# Side-chain recognition between a nanobody and a Lasallia pustulata protein

The target is the NB-ARC and TPR domain protein of Lasallia pustulata, possibly a single domain of it: MAEAEAMYRRALEGSEKAWGPEHTSTLDTVDNLGNLYNNQGKMAEAEAMYRRALEGYEKAWGPEHTSTLDTINKLGVLYADQGKMAEAEAMYRRALEGYEKAWGPR

The starting nanobody, numbered sequentially along its chain, is: QLQLVESGGGLVQAGGSLRLSCTASGFSFRMGWFRQGPGKEREFVASIDWVRGDTYYADSVKGRFTISRDNAKNTLYLQMNSLKSEDTAVYYCAALRLVVFLPVELEGIYDYWGKGTRVTVSS

Modelled complex:
């Protein structure tokens, strides 16, 4: 677990230097760190990573792209685990509505 | 991590009523009830979604069972009326943490399960 975190943090630093902090490849590493922190029960750290990934994905691809919605979905779960009911509901609603729009043209 | 504890099962005569409860240690996008009768596969009973409050019922229980949730208490309920011998089963509470777009009756989408509470309907 500590070895995986060190690997992701080194990858993040490398991606930031190579492509910048808001490049989608960098944001994928940010999202992976969020997943790792979440699996470790480090909720504050996970939230920080997911919020950063969300902001970047929204900017890069917009609010209804699947990467954006997947991050929103994970924030919903995280807020629910923290007992932040209003925030969790807002995230779940946003994810639900965004996925429905993606299915609608089908 | 999410823990689900069912209660309220017991012995009841046909035509009677029971109310099942499921206390959850946290919230989920979707919660539901499944049941497994003697010698049968586990089957969907009912589910309820958090955001819109949409409810879904198996045809075999429509009109007789009502699912509800109390978000302040993190508790899921199943009000069972007009019970039949066919309703005899172990009833399981189930939860789905993430938003997914798959049929609500699919057992495999639910990540967390209680240990069940037994309902016996005597004739």
């Amino acid at each position: 677990m500590a070895e995986a975190e060190a690997m992701y943090r080194r990858a993040l630093e490398g991606s930031e230097k190579a492509w910048g902090p808001e490049h989608t490849s960098t944001l994928d590493t940010v999202d992976n760190l969020g997943n790792l922190y979440n699996n470790q029960g480090k909720m504050a750290e996970a939230e920080a990573m997911y919020r950063r990934a969300l902001e970047g994905y929204e900017k890069a691809w917009g609010p209804e792209h699947t990467s954006t919605l997947d991050t929103i979905n994970k924030l919903g779960v995280l807020y629910a685990d923290q007992g932040k009911m209003a925030e969790a509901e807002a995230m779940y609603r946003r994810a639900l509505e965004g996925y429905e729009k993606a299915w609608g043209p089908r | 991590q999410l823990q689900l504890v069912e209660s309220g099962g017991g012995l009841v005569q046909a035509g009677g009523s029971l109310r099942l409860s499921c206390t959850a240690s946290g919230f989920s996008f979707r919660m539901g009830w499944f049941r497994q009768g003697p010698g049968k596969e586990r089957e969907f009973v009912a589910s309820i979604d958090w955001v819109r409050g949409d409810t879904y019922y198996a045809d075999s229980v429509k009109g007789r069972f009502t699912i509800s949730r109390d978000n302040a208490k993190n508790t899921l309920y199943l009000q069972m009326n007009s019970l039949k011998s066919e309703d005899t089963a172990v009833y399981y509470c189930a939860a789905l943490r993430l938003v997914v777009f798959l049929p609500v009756e699919l057992e495999g989408i639910y990540d967390y399960w209680g240990k069940g509470t037994r309902v016996t309907v005597s004739s």

All structures and binding effects described here come from computation, and none has been measured in a laboratory.

## 1. Phenylalanine 29 to alanine

Mutating phenylalanine 29 to alanine, in the binder's first binding loop, is disfavored by the calculation. The ring originally rests against target Tyr92, and without it the binder has no reliably modelled position. The starting design remains the running best.

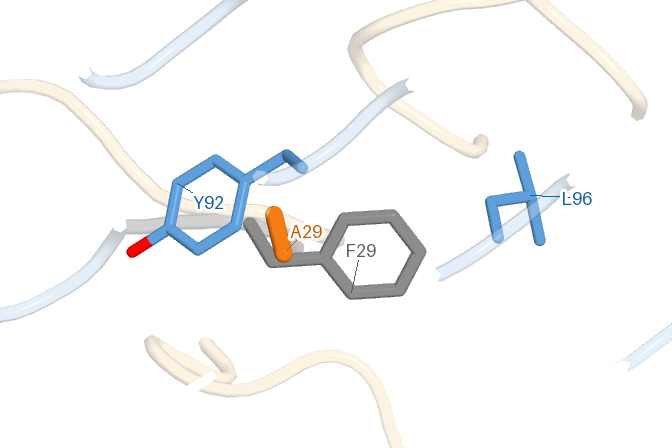
Phenylalanine 29 (gray) to alanine (orange), with target Tyr92 and Leu96 in blue. The close-ups each come from a single predicted structure, whose polar contacts are dashed; a bond that most other predictions lack is treated as absent in the text.

## 2. Valine 51 to leucine

In the second binding loop, valine 51 to leucine is predicted to be neutral and is not kept. Valine lies against Tyr92 and Arg93 on a target helix. Leucine keeps Arg93 and trades Tyr92 for Glu89, while binder Phe27 gains target Ala80 and Tyr92. The site appears to accept a larger aliphatic group without rewarding it.

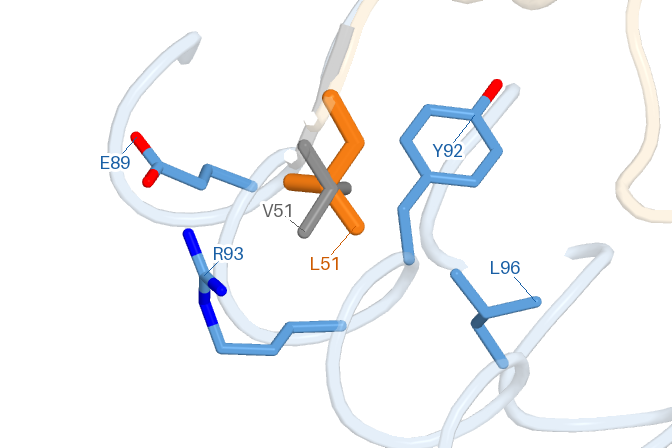
Valine 51 to leucine, with target Glu89, Tyr92, Arg93 and Leu96.

## 3. Valine 100 to threonine, phenylalanine 101 to arginine

Together, the third-loop mutations valine 100 to threonine and phenylalanine 101 to arginine outperform the running best in silico. Neither residue at position 100 touches the target consistently. Phe101 lies against target Glu100 and Trp103, whereas Arg101 meets Tyr99 and Trp103 and hydrogen-bonds to the Trp103 backbone. Arginine may suit this helix end because it can both lie along rings and donate hydrogen bonds, although its contribution is not isolated. Both mutations are carried forward.

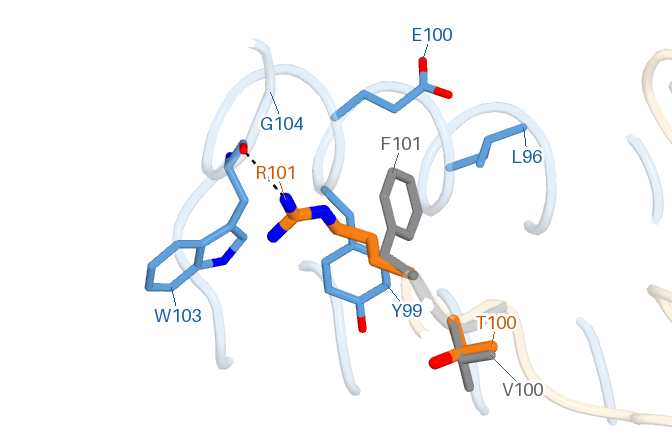
Valine 100 to threonine and phenylalanine 101 to arginine, with target Tyr99, Glu100 and Trp103.

## 4. Valine 51 to glutamate

Valine 51 to glutamate is computed to be strongly unfavorable. Valine's packing against target Tyr92 and Arg93 gives way to an uncertain binding arrangement. Since leucine is tolerated, the likely problem is charge, partly buried and near target Glu89.

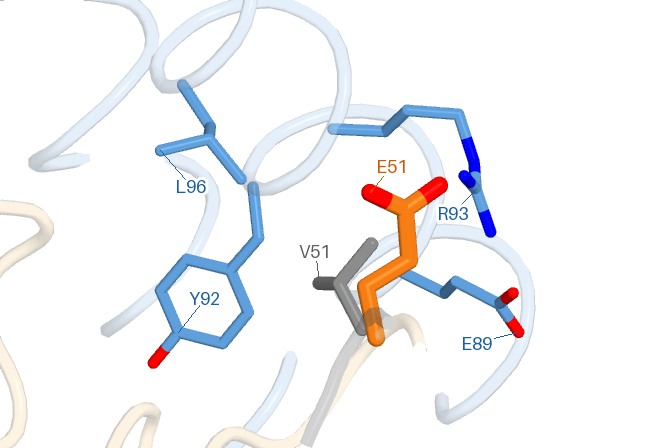
Valine 51 to glutamate, laid onto the earlier design's pose, with target Glu89, Tyr92 and Arg93.

## 5. Arginine 97 to tyrosine

Arginine 97 to tyrosine, in the third loop, underperforms the running best in silico. Tyrosine preserves the contact with target Val77 and the backbone hydrogen bond to Tyr92, but loses the salt bridge to Asp81. Binder Arg101 also leaves target Tyr99. The missing charge pair plausibly explains the decline.

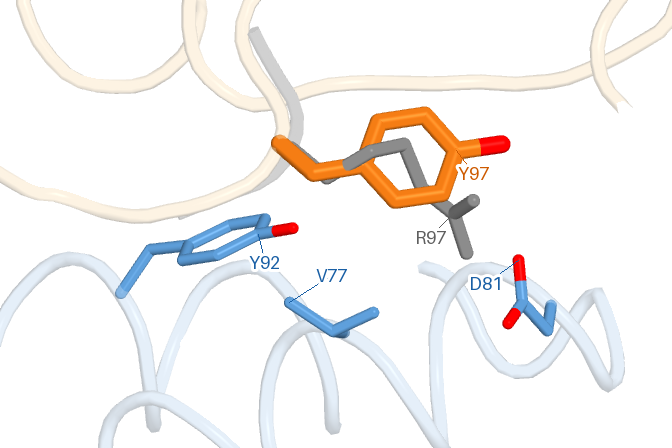
Arginine 97 to tyrosine, with target Val77, Asp81 and Tyr92.

## 6. Arginine 52 to tyrosine

The second-loop mutation arginine 52 to tyrosine is computed to be neutral and is not adopted. Both side chains touch target Leu96. Tyrosine gives up the salt bridge to Glu100 for packing against Arg93 and a hydrogen bond to Glu97, apparently an even exchange. Elsewhere, binder Leu98 gains target Lys74, and binder Arg30 approaches the like-charged target Arg106.

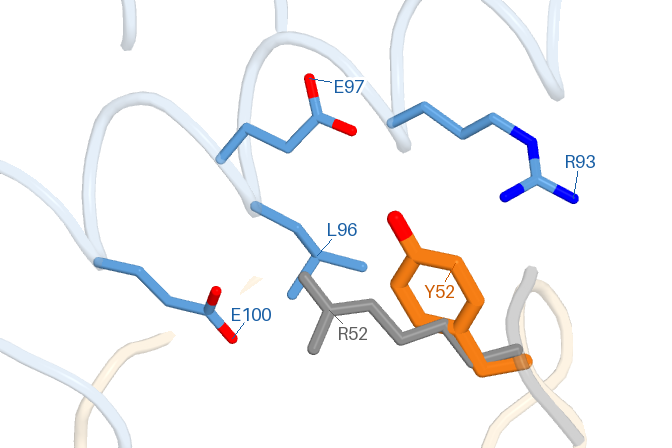
Arginine 52 to tyrosine, with target Arg93, Leu96, Glu97 and Glu100.

## 7. Phenylalanine 29 to alanine

Phenylalanine 29 to alanine, now in a binder carrying Thr100 and Arg101, is strongly favored by the calculation and joins the running best. Here Phe29 touches target Tyr92 and Leu96, while alanine keeps only Tyr92. Binder Phe27 gains target Ala80 and Tyr92, binder Val99 loses target Ala95 and Tyr99, and binder Arg52 nears the positive target Arg93.

Removing one ring may let its neighbor settle against the target. The contrast with variant 1 shows that a mutation's predicted effect can reverse when another loop changes.

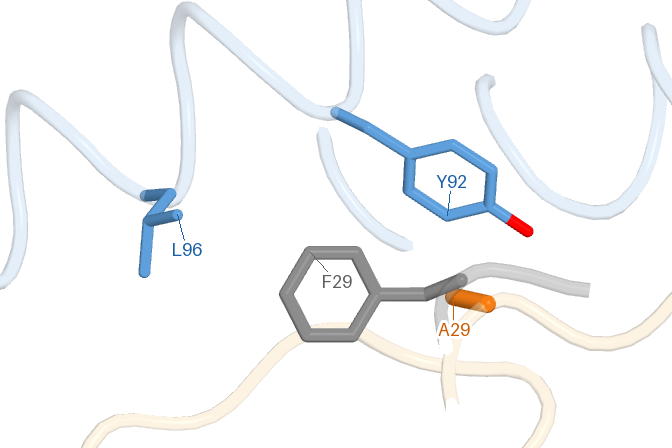
Phenylalanine 29 to alanine, with target Tyr92 and Leu96.

## 8. Phenylalanine 27 to tyrosine

In the first loop, phenylalanine 27 to tyrosine is predicted to be highly deleterious. The ring still meets target Ala80 and Met85 but loses Tyr92. Binder Trp50 also parts from target Glu89 and Tyr92, although binder Val51 and Val99 gain contacts. The added hydroxyl probably fits poorly in this largely nonpolar site.

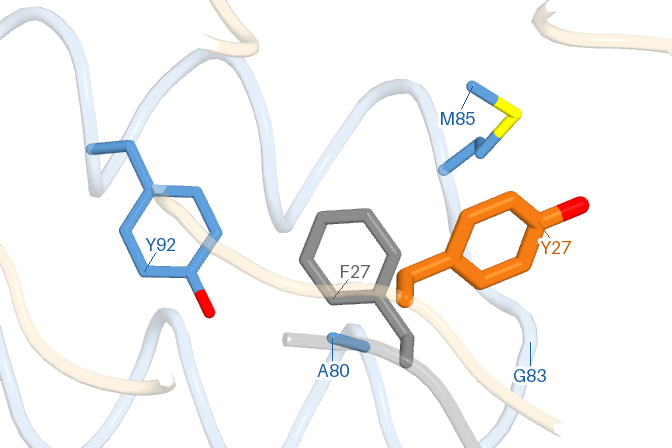
Phenylalanine 27 to tyrosine, with target Ala80, Met85 and Tyr92.

## 9. Tryptophan 50 to lysine, threonine 100 to lysine

The variant combining tryptophan 50 to lysine with threonine 100 to lysine is far inferior by the score. In the running best, second-loop Trp50 covers target Met85, Glu89 and Tyr92, while Thr100 only grazes Leu96. The variant cannot be placed reliably on the target. Loss of the broad indole is a plausible cause, but either lysine could contribute.

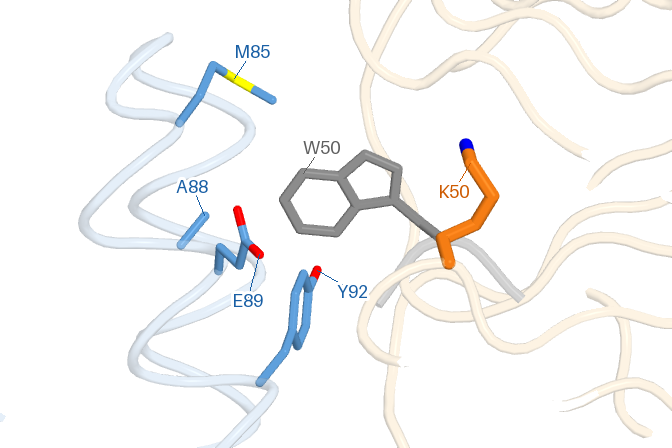
Tryptophan 50 to lysine, with target Met85, Glu89 and Tyr92.

## 10. Arginine 52 to lysine, threonine 100 to valine

Pairing arginine 52 to lysine with threonine 100 to valine is strongly disfavored by the calculation. Arg52 had rested on target Leu96 and paired with Glu100, with Thr100 brushing Leu96. Although the mutations conserve charge and approximate size, no dependable complex emerges. The contacts do not explain so large a decline or show which mutation causes it.

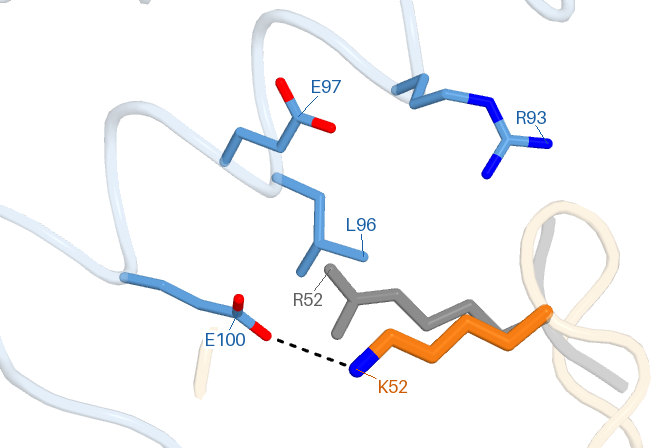
Arginine 52 to lysine, with target Arg93, Leu96 and Glu100.

## 11. Tryptophan 50 to arginine

Tryptophan 50 to arginine greatly underperforms in silico. Arginine makes no lasting contact where the indole spanned target Met85, Glu89 and Tyr92, and binder Asp54 ends up near the like-charged target Glu100. The patch seems to need a broad ring more than a charge partner for Glu89.

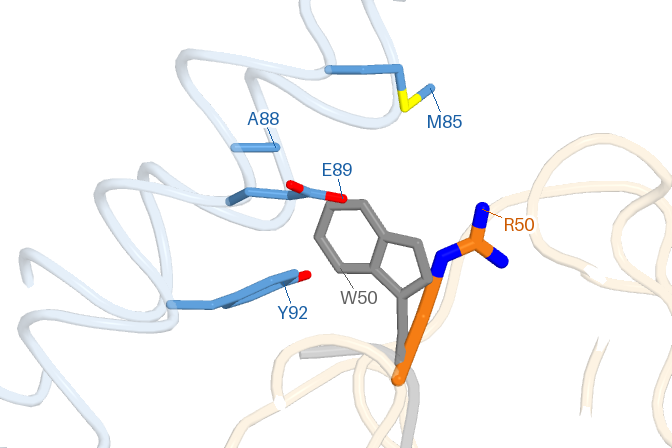
Tryptophan 50 to arginine, with target Met85, Glu89 and Tyr92.

## 12. Valine 104 to proline

Valine 104 to proline, in the third loop, is predicted to be beneficial and is carried forward. Valine has no persistent partner, whereas proline sits against Arg106 in a target loop. Proline also restricts the backbone, which may help hold the binder's loop in a suitable shape.

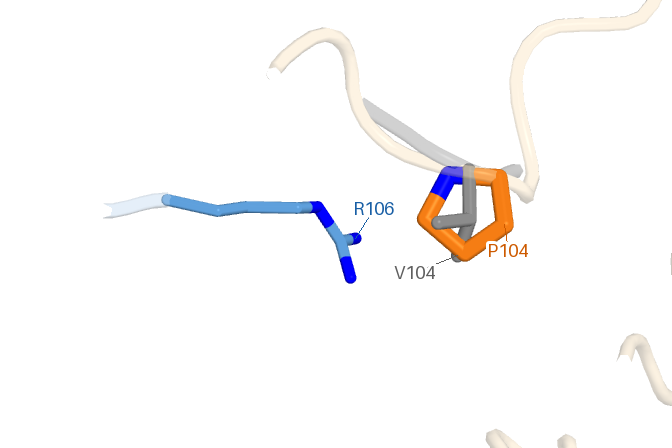
Valine 104 to proline, with target Arg106.

## 13. Arginine 97 to phenylalanine

Arginine 97 to phenylalanine is computed to be highly unfavorable. Arginine engages target Val77, Asp81 and Tyr92, while the variant's placement is uncertain. As with tyrosine, a neutral ring cannot form the salt bridge to Asp81, which again suggests that this charge matters.

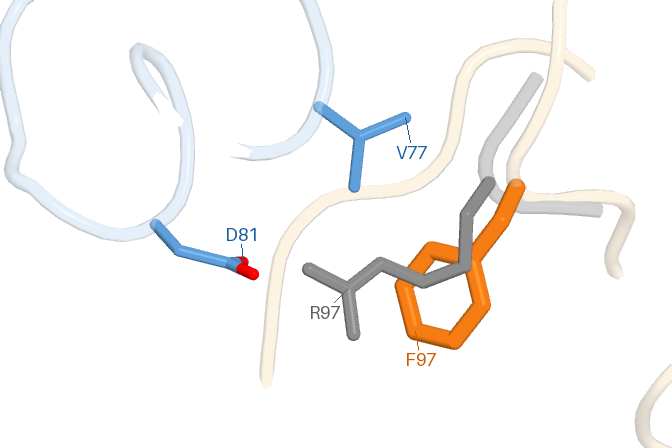
Arginine 97 to phenylalanine, with target Val77 and Asp81.

## 14. Phenylalanine 27 to methionine, valine 99 to phenylalanine

Changing phenylalanine 27 to methionine and valine 99 to phenylalanine gives a variant far inferior by the score. Phe27 had contacted target Ala80, Met85 and Tyr92. Third-loop Val99 had touched Tyr92 and Leu96, with a backbone hydrogen bond to target Asn73. No trustworthy arrangement replaces these interactions, perhaps because of the lost ring at position 27, crowding at position 99, or both.

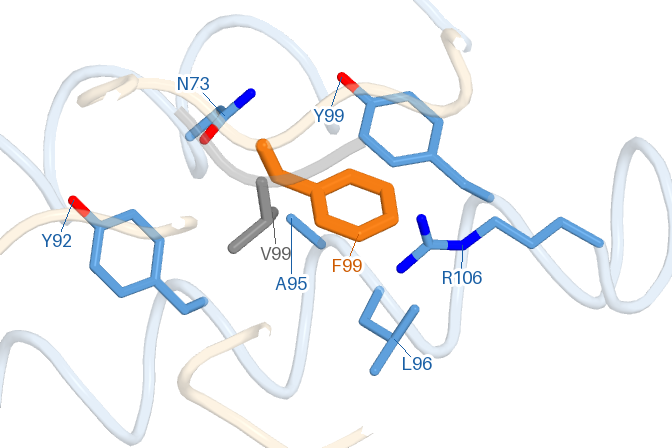
Valine 99 to phenylalanine, with target Asn73, Tyr92, Leu96 and Tyr99.

## 15. Tryptophan 50 to methionine

Tryptophan 50 to methionine is predicted to be strongly deleterious. Methionine maintains none of the indole's contacts with target Met85, Glu89 and Tyr92. Binder Phe27 and Leu98 lose target Ala80 and Lys74, respectively, though binder Val99 gains target Tyr99. Hydrophobicity alone appears unable to replace tryptophan's flat, rigid surface.

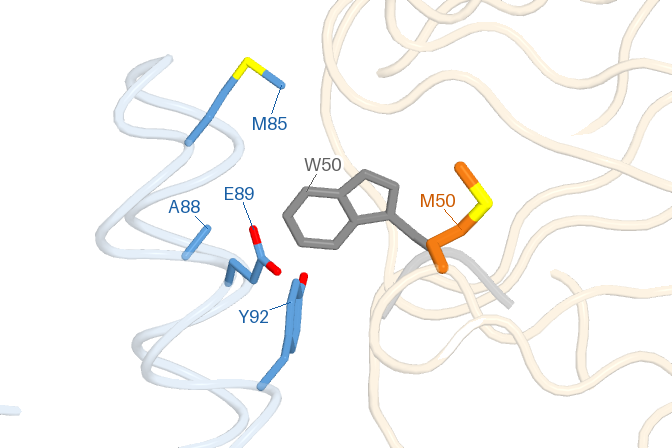
Tryptophan 50 to methionine, with target Met85, Glu89 and Tyr92.

## 16. Valine 51 to isoleucine, arginine 101 to proline

Valine 51 to isoleucine with arginine 101 to proline is predicted to be neutral, and neither is kept. Isoleucine extends valine's packing to target Glu89 and Leu96 but lacks its backbone hydrogen bond to Arg93. Proline retains target Tyr99, losing the Trp103 packing and the hydrogen bonds to the Trp103 and Gly104 backbone. Gains at one site may offset losses at the other.

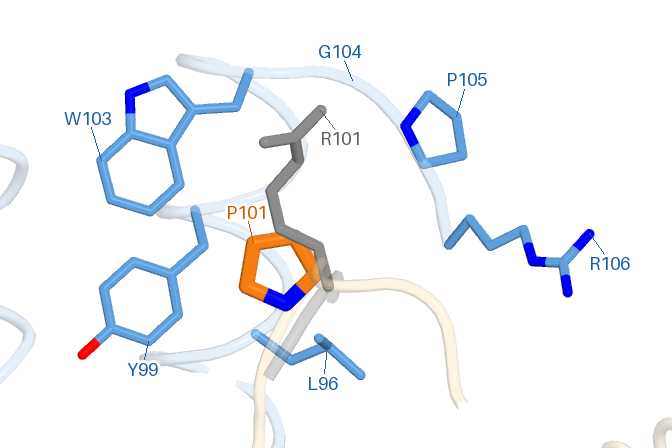
Arginine 101 to proline, with target Tyr99, Trp103 and Gly104.

## What the predictions favor

The best design overall is variant 12, computed to be far superior to the start. It carries Ala29, Thr100, Arg101 and Pro104, and its sequence is: QLQLVESGGGLVQAGGSLRLSCTASGFSARMGWFRQGPGKEREFVASIDWVRGDTYYADSVKGRFTISRDNAKNTLYLQMNSLKSEDTAVYYCAALRLVTRLPPELEGIYDYWGKGTRVTVSS

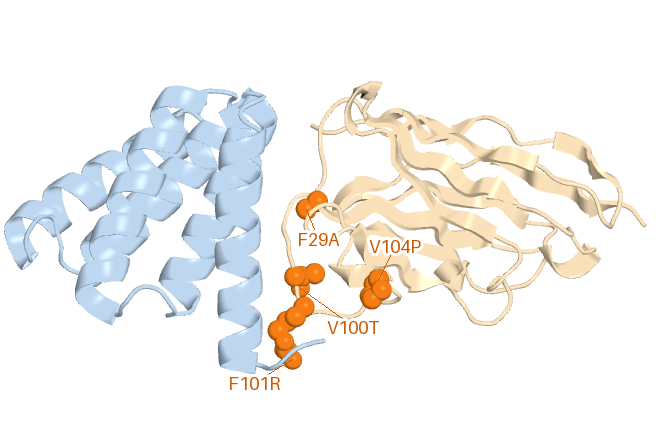
The final complex, with the target pale blue, the binder pale orange and side chains that differ from the start as orange spheres.

The predictions favor a binder that surrounds target Tyr92 with nonpolar side chains. The binder's Phe27 and Trp50 supply aromatic surfaces, while Val51, Leu98 and Val99 add aliphatic packing along the target helices. Alanine is preferred at position 29, but only with Thr100 and Arg101 in place.

Around this core, the calculations favor binder Arg97 paired with target Asp81, and binder Pro104 against target Arg106. Binder Arg101 hydrogen-bonds to the target backbone at Trp103 and Gly104, although proline is tolerated there alongside Ile51. Binder position 52 accepts arginine or tyrosine.

The binder changes predicted to be worth avoiding are a hydroxyl on the ring at position 27, a flexible replacement for Trp50, a negative charge at position 51 and a neutral aromatic ring in place of Arg97.